Side-chain swaps in a minibinder against a DUF4158 protein

The target is a DUF4158 domain-containing protein from Alphaproteobacteria.

Target sequence: MTAIDRTAYPRPGWRLTREELTARYDLSESELAFIRANARGEAGRLMLATVLKTRQDLGYFTMPAEAHPDTIAHLATRLEVPPPCAWPEDVRSRKSLHRYQAAVRAHLSVRPYDEIAARPGGGHGKGSRGTMSDPADLINRAVEVLETASIDLPAFSTLDRLVNSVRAEVHARIYG

Starting binder: MSEEEKVVKFIAAGAALMNQGEDLFEDPDEYVRKMEELAERDEEVREAYEFLASIYGEEFVEQQRKVAEEHLEEVRR

A model of the two together, with the target as the first chain:
Amino acid sequence: MTAIDRTAYPRPGWRLTREELTARYDLSESELAFIRANARGEAGRLMLATVLKTRQDLGYFTMPAEAHPDTIAHLATRLEVPPPCAWPEDVRSRKSLHRYQAAVRAHLSVRPYDEIAARPGGGHGKGSRGTMSDPADLINRAVEVLETASIDLPAFSTLDRLVNSVRAEVHARIYG
Amino acid sequence: MSEEEKVVKFIAAGAALMNQGEDLFEDPDEYVRKMEELAERDEEVREAYEFLASIYGEEFVEQQRKVAEEHLEEVRR
Repeated sequence: MTAIDRTAYPRPGWRLTREELTARYDLSESELAFIRANARGEAGRLMLATVLKTRQDLGYFTMPAEAHPDTIAHLATRLEVPPPCAWPEDVRSRKSLHRYQAAVRAHLSVRPYDEIAARPGGGHGKGSRGTMSDPADLINRAVEVLETASIDLPAFSTLDRLVNSVRAEVHARIYG
Repeated sequence: MSEEEKVVKFIAAGAALMNQGEDLFEDPDEYVRKMEELAERDEEVREAYEFLASIYGEEFVEQQRKVAEEHLEEVRR
């Protein structure tokens, strides 16, 4: 069982610098048009923007409550809406979140598993120096492959199980 | 691809299949079949698949089934 904090697995809630917010959480004209077409009202549009940009940044969907308040305020400024003190119930409901996630998947053209073949990701993180003996390194490299291919990341436990299922035998073959 | 890249590619392919969960397969044999289908369509997945098959030998299919079974037990809990 690999501790998630020994990996580079993306996690929500970390504080971003002003430069990181500007670089990674900007909203283009195309993104603004998408948000306005797919969400109503100030809170709904802010929620959809949060779901969109967080998915782009992390590679998987998270709960919007896990987004850092500075990130939400940044997006609110770009949308020219007030950030809410609390998300309204109709915006944070499970049904609304599912709808926003579906819209984001369609907008980003996130590929199902059967399209991984058409555009194999390089999966070669610069500076990667992991070995087959360290499950954390294998997890990080698999994350890079999935992110490069624009495929949703699985739950961490799923990736950890796969890595550990092959690690010992592969290590013996390669190094032994 | 290097042997390390083949292992990583196989892990990523398996993760992608499992990420779709019950919508993609309901039993471990479906998972194995989907992985084989992916290997038929993708040369890099095929290379990775064949490398791991050479390591596991005749037990490769059963090892894949065990991983899928454990995954299904977790998501159904």

All structures and binding effects here are computed, not measured.

Trial 1 swaps V to K at binder position 7, which is predicted to neither help nor hurt binding. In helix 1, V7 rests against target M132 and V170, while lysine meets target V166. Binder I11 and L52 gain packing as other contacts lapse, so the changes may cancel. The start remains the running best.

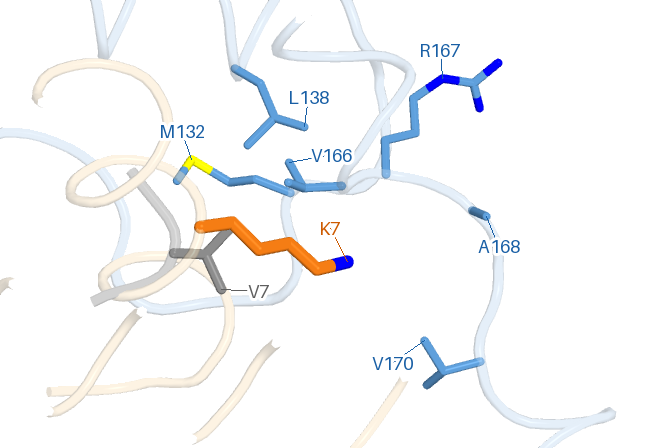
V to K at position 7, with the old side chain gray, the new one orange, and target residues including M132, V166 and V170 blue. Throughout, dashed lines are the polar contacts of just the one model drawn; the text counts only contacts that most of the models share.

In trial 2, introducing D to E at position 42, E to A at 44 and I to Y at 55 impairs predicted binding. No reliable pose emerges. In helix 3, E44 originally touches target P120, and I55 lies against target E169, V170 and R173, where tyrosine may be too bulky.

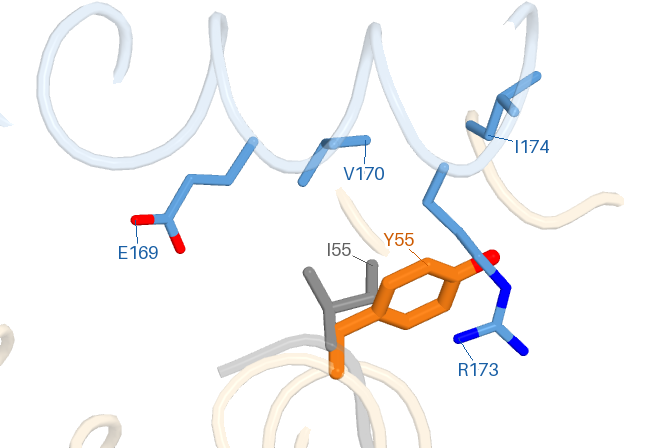
I to Y at position 55, overlaid on the earlier pose beside target E169, V170 and R173.

Trial 3, A to Y at position 12, R to S at 41 and V to W at 67, versus the running best: far weaker predicted binding. The variant cannot be placed confidently. Large rings may crowd the spots where A12 meets target V145 and L146 and where V67 meets target R161 and L162.

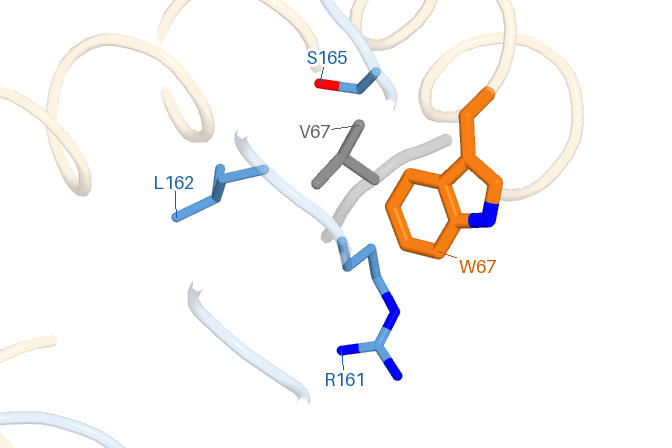
V to W at position 67, overlaid on the earlier pose beside target R161, L162 and S165.

With E to Q at position 4 and I to F at 11 in trial 4, the modelled complex weakens greatly and its geometry is uncertain. Before the swaps, E4 touches target M132 and hydrogen-bonds to target Y175. I11 sits against target V163 and V166, a hydrophobic patch that may lack room for a ring.

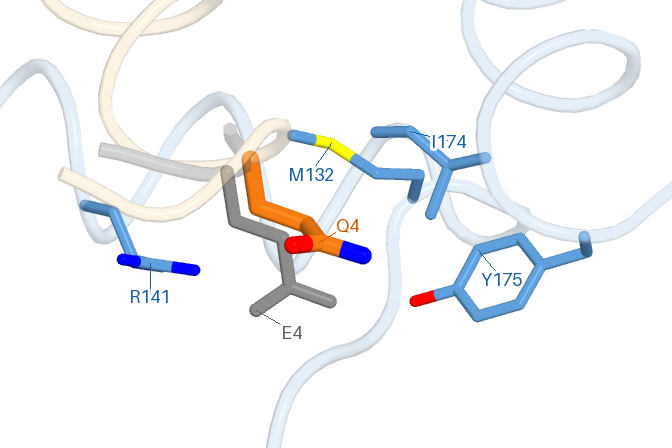
E to Q at position 4, overlaid on the earlier pose near target M132, R141 and Y175.

In the trial 5 variant, with E to I at position 3, V to W at 8 and D to I at 42, the predicted interaction is greatly weakened. In the running best, E3 leans on target I174 and V8 on target R141. Tryptophan could hold helix 1 away, but there is no dependable pose to check.

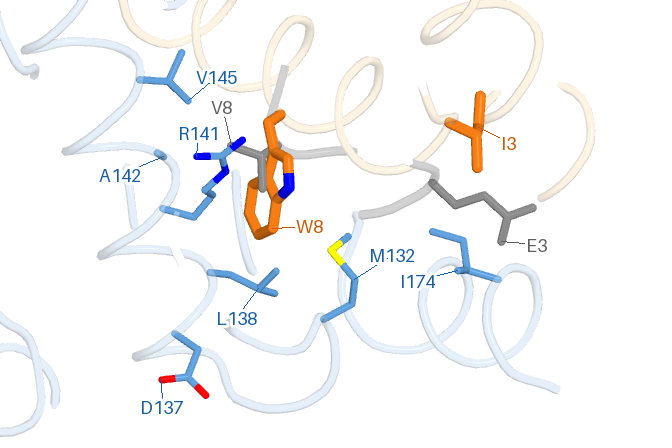
V to W at position 8 and E to I at 3, near target R141, V145 and I174.

Trial 6 evaluates I to M at position 11, K to L at 34 and H to E at 71, which together badly hurt predicted binding and leave the pose unresolved. K34 has no steady contact and H71 only grazes target T158 and R161, so suspicion falls on replacing branched I11 with flexible methionine.

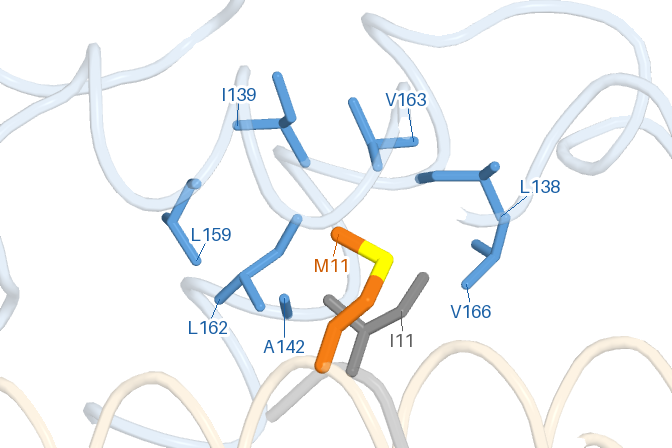
I to M at position 11, near target L162, V163 and V166.

When introduced in trial 7, E to K at position 5 and R to E at 41 impair predicted binding. E5 originally brushes target H124 and R141, and binder R41 brushes target D114. Both reversals could bring like charges together, though no trustworthy pose confirms it.

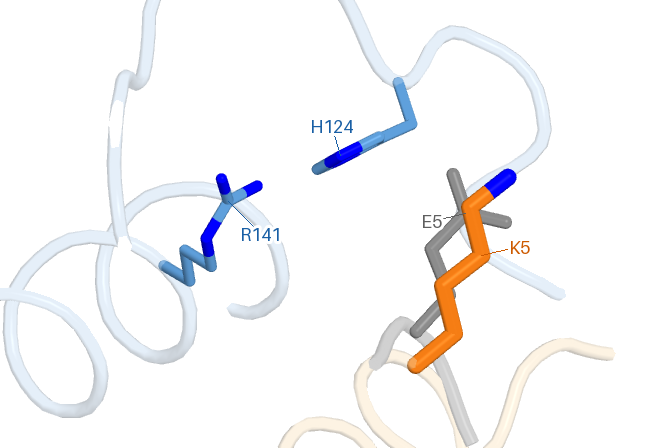
E to K at position 5, near target H124 and R141.

Trial 8, V to L at position 67, versus the running best: stronger predicted binding. This helix 4 residue keeps target R161 and trades target L162 for S165. Leucine's extra reach may suit this surface, but the contacts do not fully explain the gain, since binder E4 and Y56 lose hydrogen bonds. The variant becomes the running best.

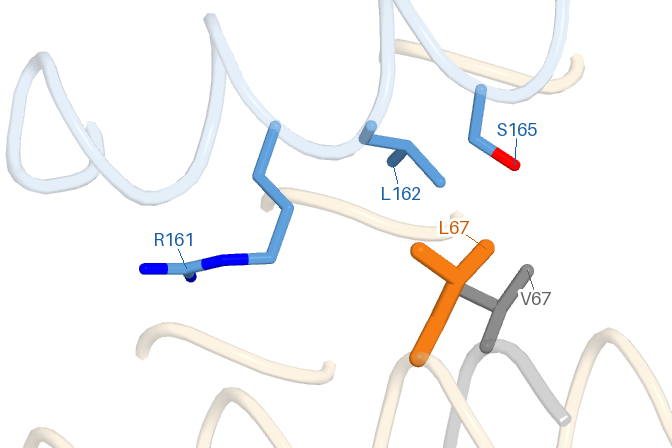
V to L at position 67, near target R161, L162 and S165.

Owing to F to L at position 10 and I to F at 11 in trial 9, the modelled complex weakens sharply, with no settled pose. Both original residues touch target V166. Phenylalanine at 11 again accompanies a large loss, suggesting a tight site, although neither trial isolates it.

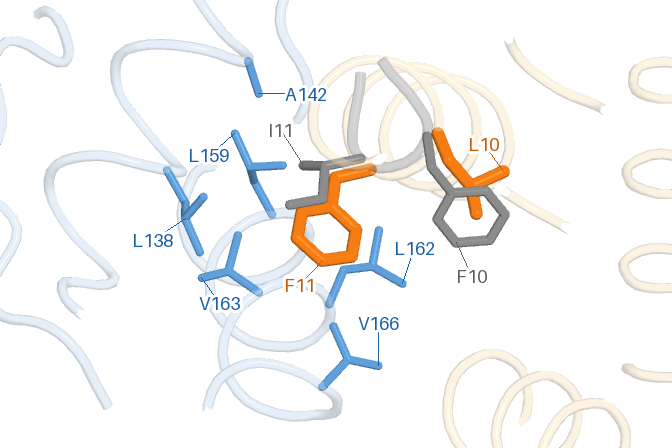
I to F at position 11 and F to L at 10, near target V163 and V166.

In the trial 10 variant, with K to E at position 9 and E to D at 59, the predicted interaction is strengthened. K9 has no steady partner, whereas E9 forms a salt bridge with target R119. Position 59 makes no steady contact either way, so that bridge is the likelier cause. Binder E4 also gains hydrogen bonds to target S133, while N19 loses one to the backbone of target D152. Both swaps carry forward.

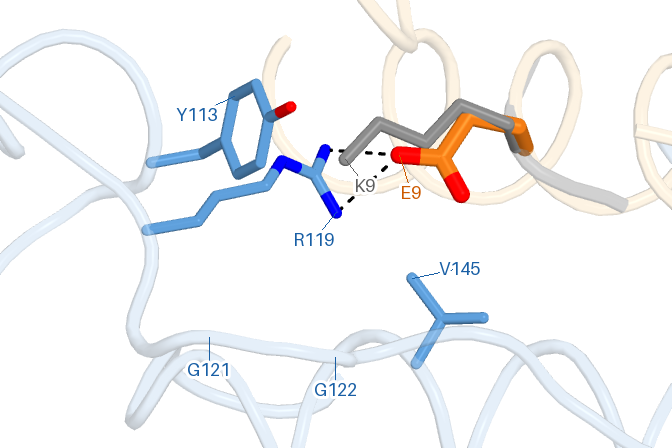
K to E at position 9, near target Y113 and R119.

Trial 11 tests I to W at position 55 and R to E at 76, which severely hurt predicted binding. W55 still reaches target V170 and R173, and E76 gains a backbone hydrogen bond with target R92. However, binder E4 loses its hold on target S133 and L138. The large ring may shift the binder at the expense of helix 1.

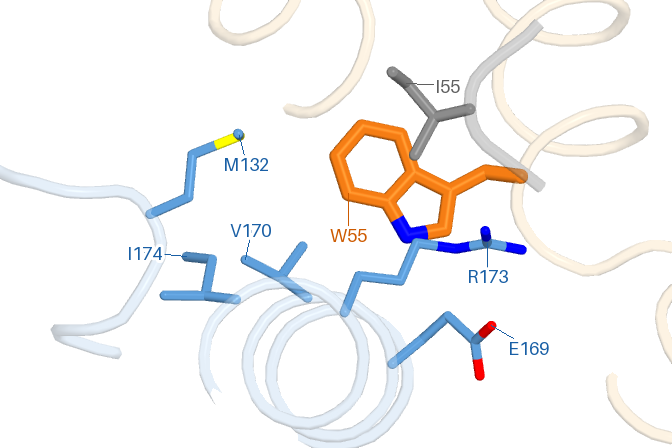
I to W at position 55, near target E169, V170 and R173.

In trial 12, introducing E to K at position 4, F to I at 10 and E to D at 22 greatly impairs predicted binding. K4 pairs with target D137, but gives up the hydrogen bonds to target S133 and puts positive charge beside target R141, formerly a salt-bridge partner. I10 loses target V166, and the shorter D22 loses the bridge to target R94. Any of these could matter.

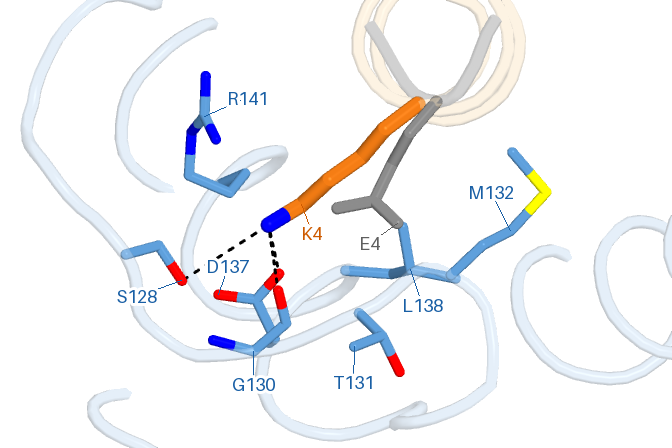
E to K at position 4, near target M132, D137 and R141.

Trial 13, E to I at position 4, A to S at 16 and E to D at 74, versus the running best: far weaker predicted binding. The binder docks differently, with I4 against target Y113, I116 and P154, and S16 at target Y175. D74 lacks the links E74 makes to target S157 and R161. Losing polar anchors may permit the rearrangement.

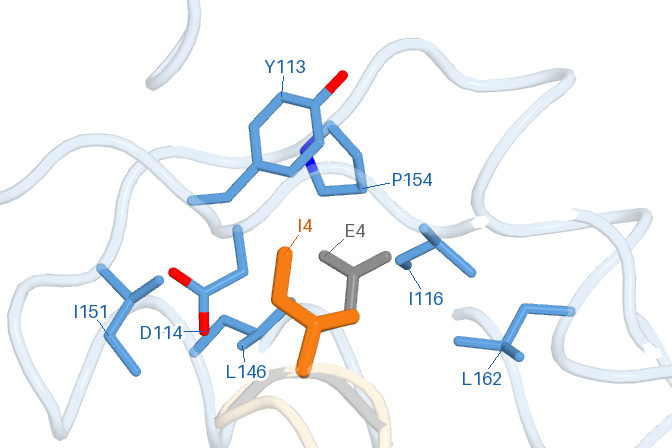
E to I at position 4, with the old binder overlaid on the new pose near target Y113, I116 and P154.

With E to A at position 22 in trial 14, the modelled complex weakens greatly and has no reliable pose. Alanine cannot make this loop residue's salt bridge to target R94. Because the swap stands alone, the loss belongs to this position, plausibly to that charge pair.

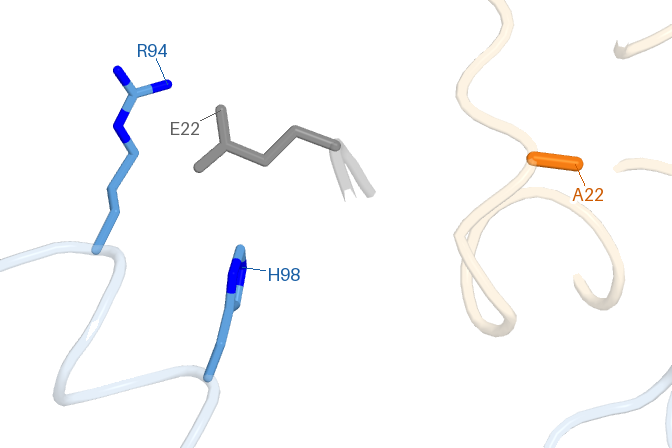
E to A at position 22, overlaid on the earlier pose beside target R94 and H98.

In the trial 15 variant, with F to V at position 10 and L to M at 38, the predicted interaction is much weakened, and its arrangement is unclear. Valine may be too short to reach target V166 as F10 does, and methionine in helix 2 may fit target Y113 less well than L38.

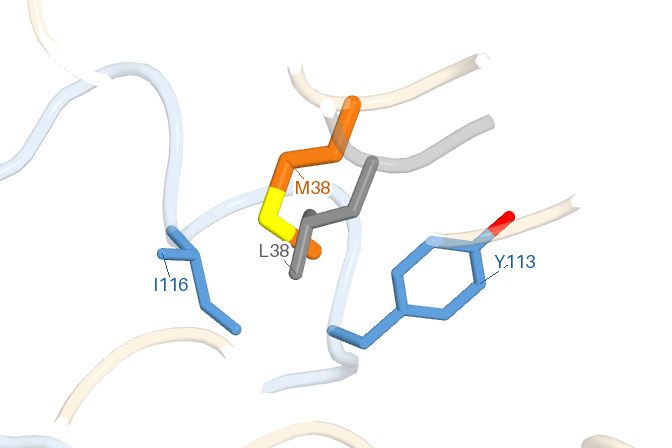
L to M at position 38, near target Y113 and I116.

Trial 16 evaluates E to D at position 5, N to A at 19 and I to V at 55, which help predicted binding. Where E5 only skims the target, D5 forms a salt bridge with target R141. A19 gives up a hydrogen bond to the backbone of target L153 and nestles against target D152 and P154. V55 keeps target R173 and I174 but releases V170. The effects cannot be separated, and all three swaps carry forward.

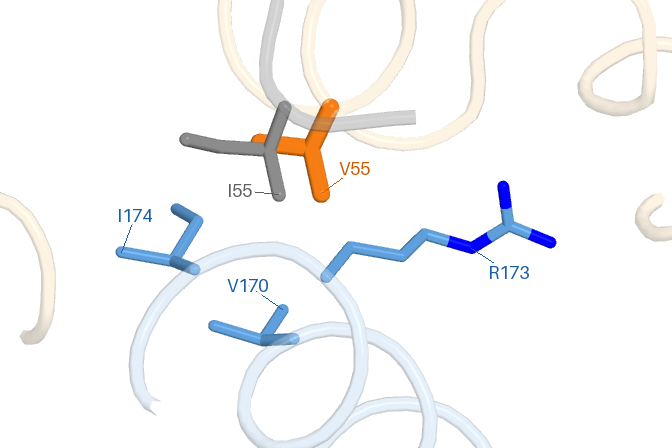
I to V at position 55, near target V170, R173 and I174.

When introduced in trial 17, Y to L at position 56 has essentially no effect on predicted binding. Leucine keeps the contact with target E169 but loses a backbone hydrogen bond to target R173, while binder V7 gains target V170. The ring seems dispensable, but the running best keeps Y56.

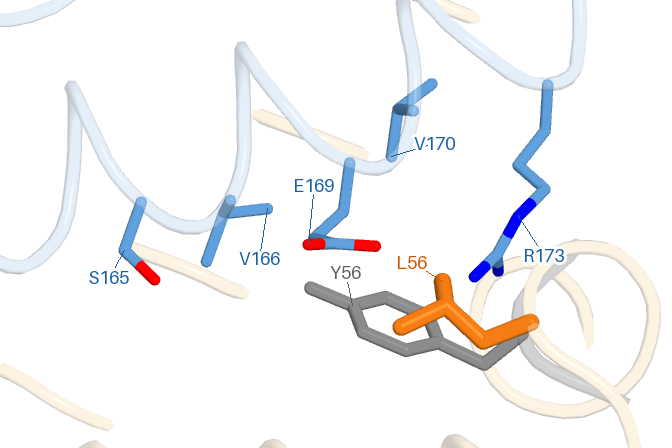
Y to L at position 56, near target V166, E169 and R173.

Trial 18, M to F at position 18, A to Y at 19 and Q to E at 63, versus the running best: weaker predicted binding. F18 retains target T158 and L162, Y19 leaves target P154 and hydrogen-bonds to target R105, and E63 has no steady partner. These contacts do not clearly explain the loss.

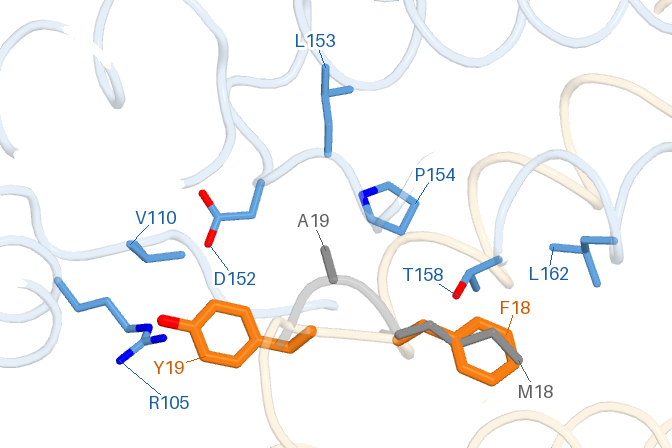
A to Y at position 19 and M to F at 18, near target R105, P154 and L162.

The overall best is the trial 16 design, predicted to bind far better than the start. It carries D5, E9, A19, V55, D59 and L67.

Final binder: MSEEDKVVEFIAAGAALMAQGEDLFEDPDEYVRKMEELAERDEEVREAYEFLASVYGEDFVEQQRKLAEEHLEEVRR

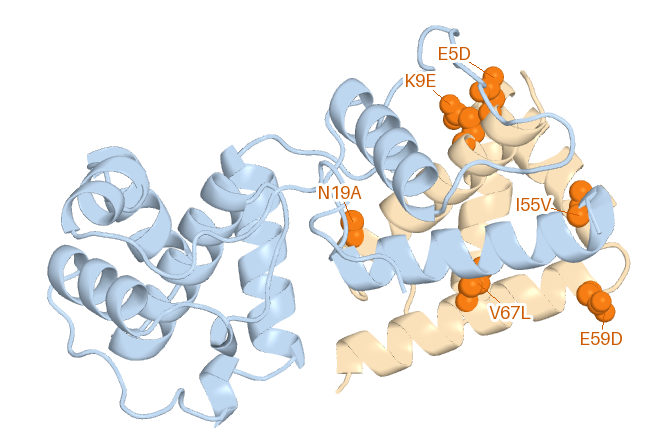
The final complex, with the target pale blue, the binder pale orange, and side chains that differ from the start as orange spheres.

The predictions favor a hydrophobic face on helix 1, surrounded by acids that meet target arginines. Binder F10 and I11 cover target V166, A12 meets target V145 and L146, and M18 meets target T158 and L162. Small A15 and A19 fit against target P154. On the other helices, moderate aliphatic side chains are favored: L38 at target Y113, V55 at target R173 and I174, and L67, the only improvement isolated by a single swap, at target L162 in the final model.

Among the binder's acids, E4 and D5 pair with target R141, E9 with target R119, D23 with target R105, D59 with target R173, and E74 with target R161. The predictions also favor keeping E22, whose removal alone is very costly, although its bridge to target R94 is not among the final model's contacts.

They disfavor lysine at binder positions 4 and 5, shrinking F10, replacing I11, and large aromatics at 8, 12, 19, 55 and 67. These cautions come from combined swaps, so each remains an inference.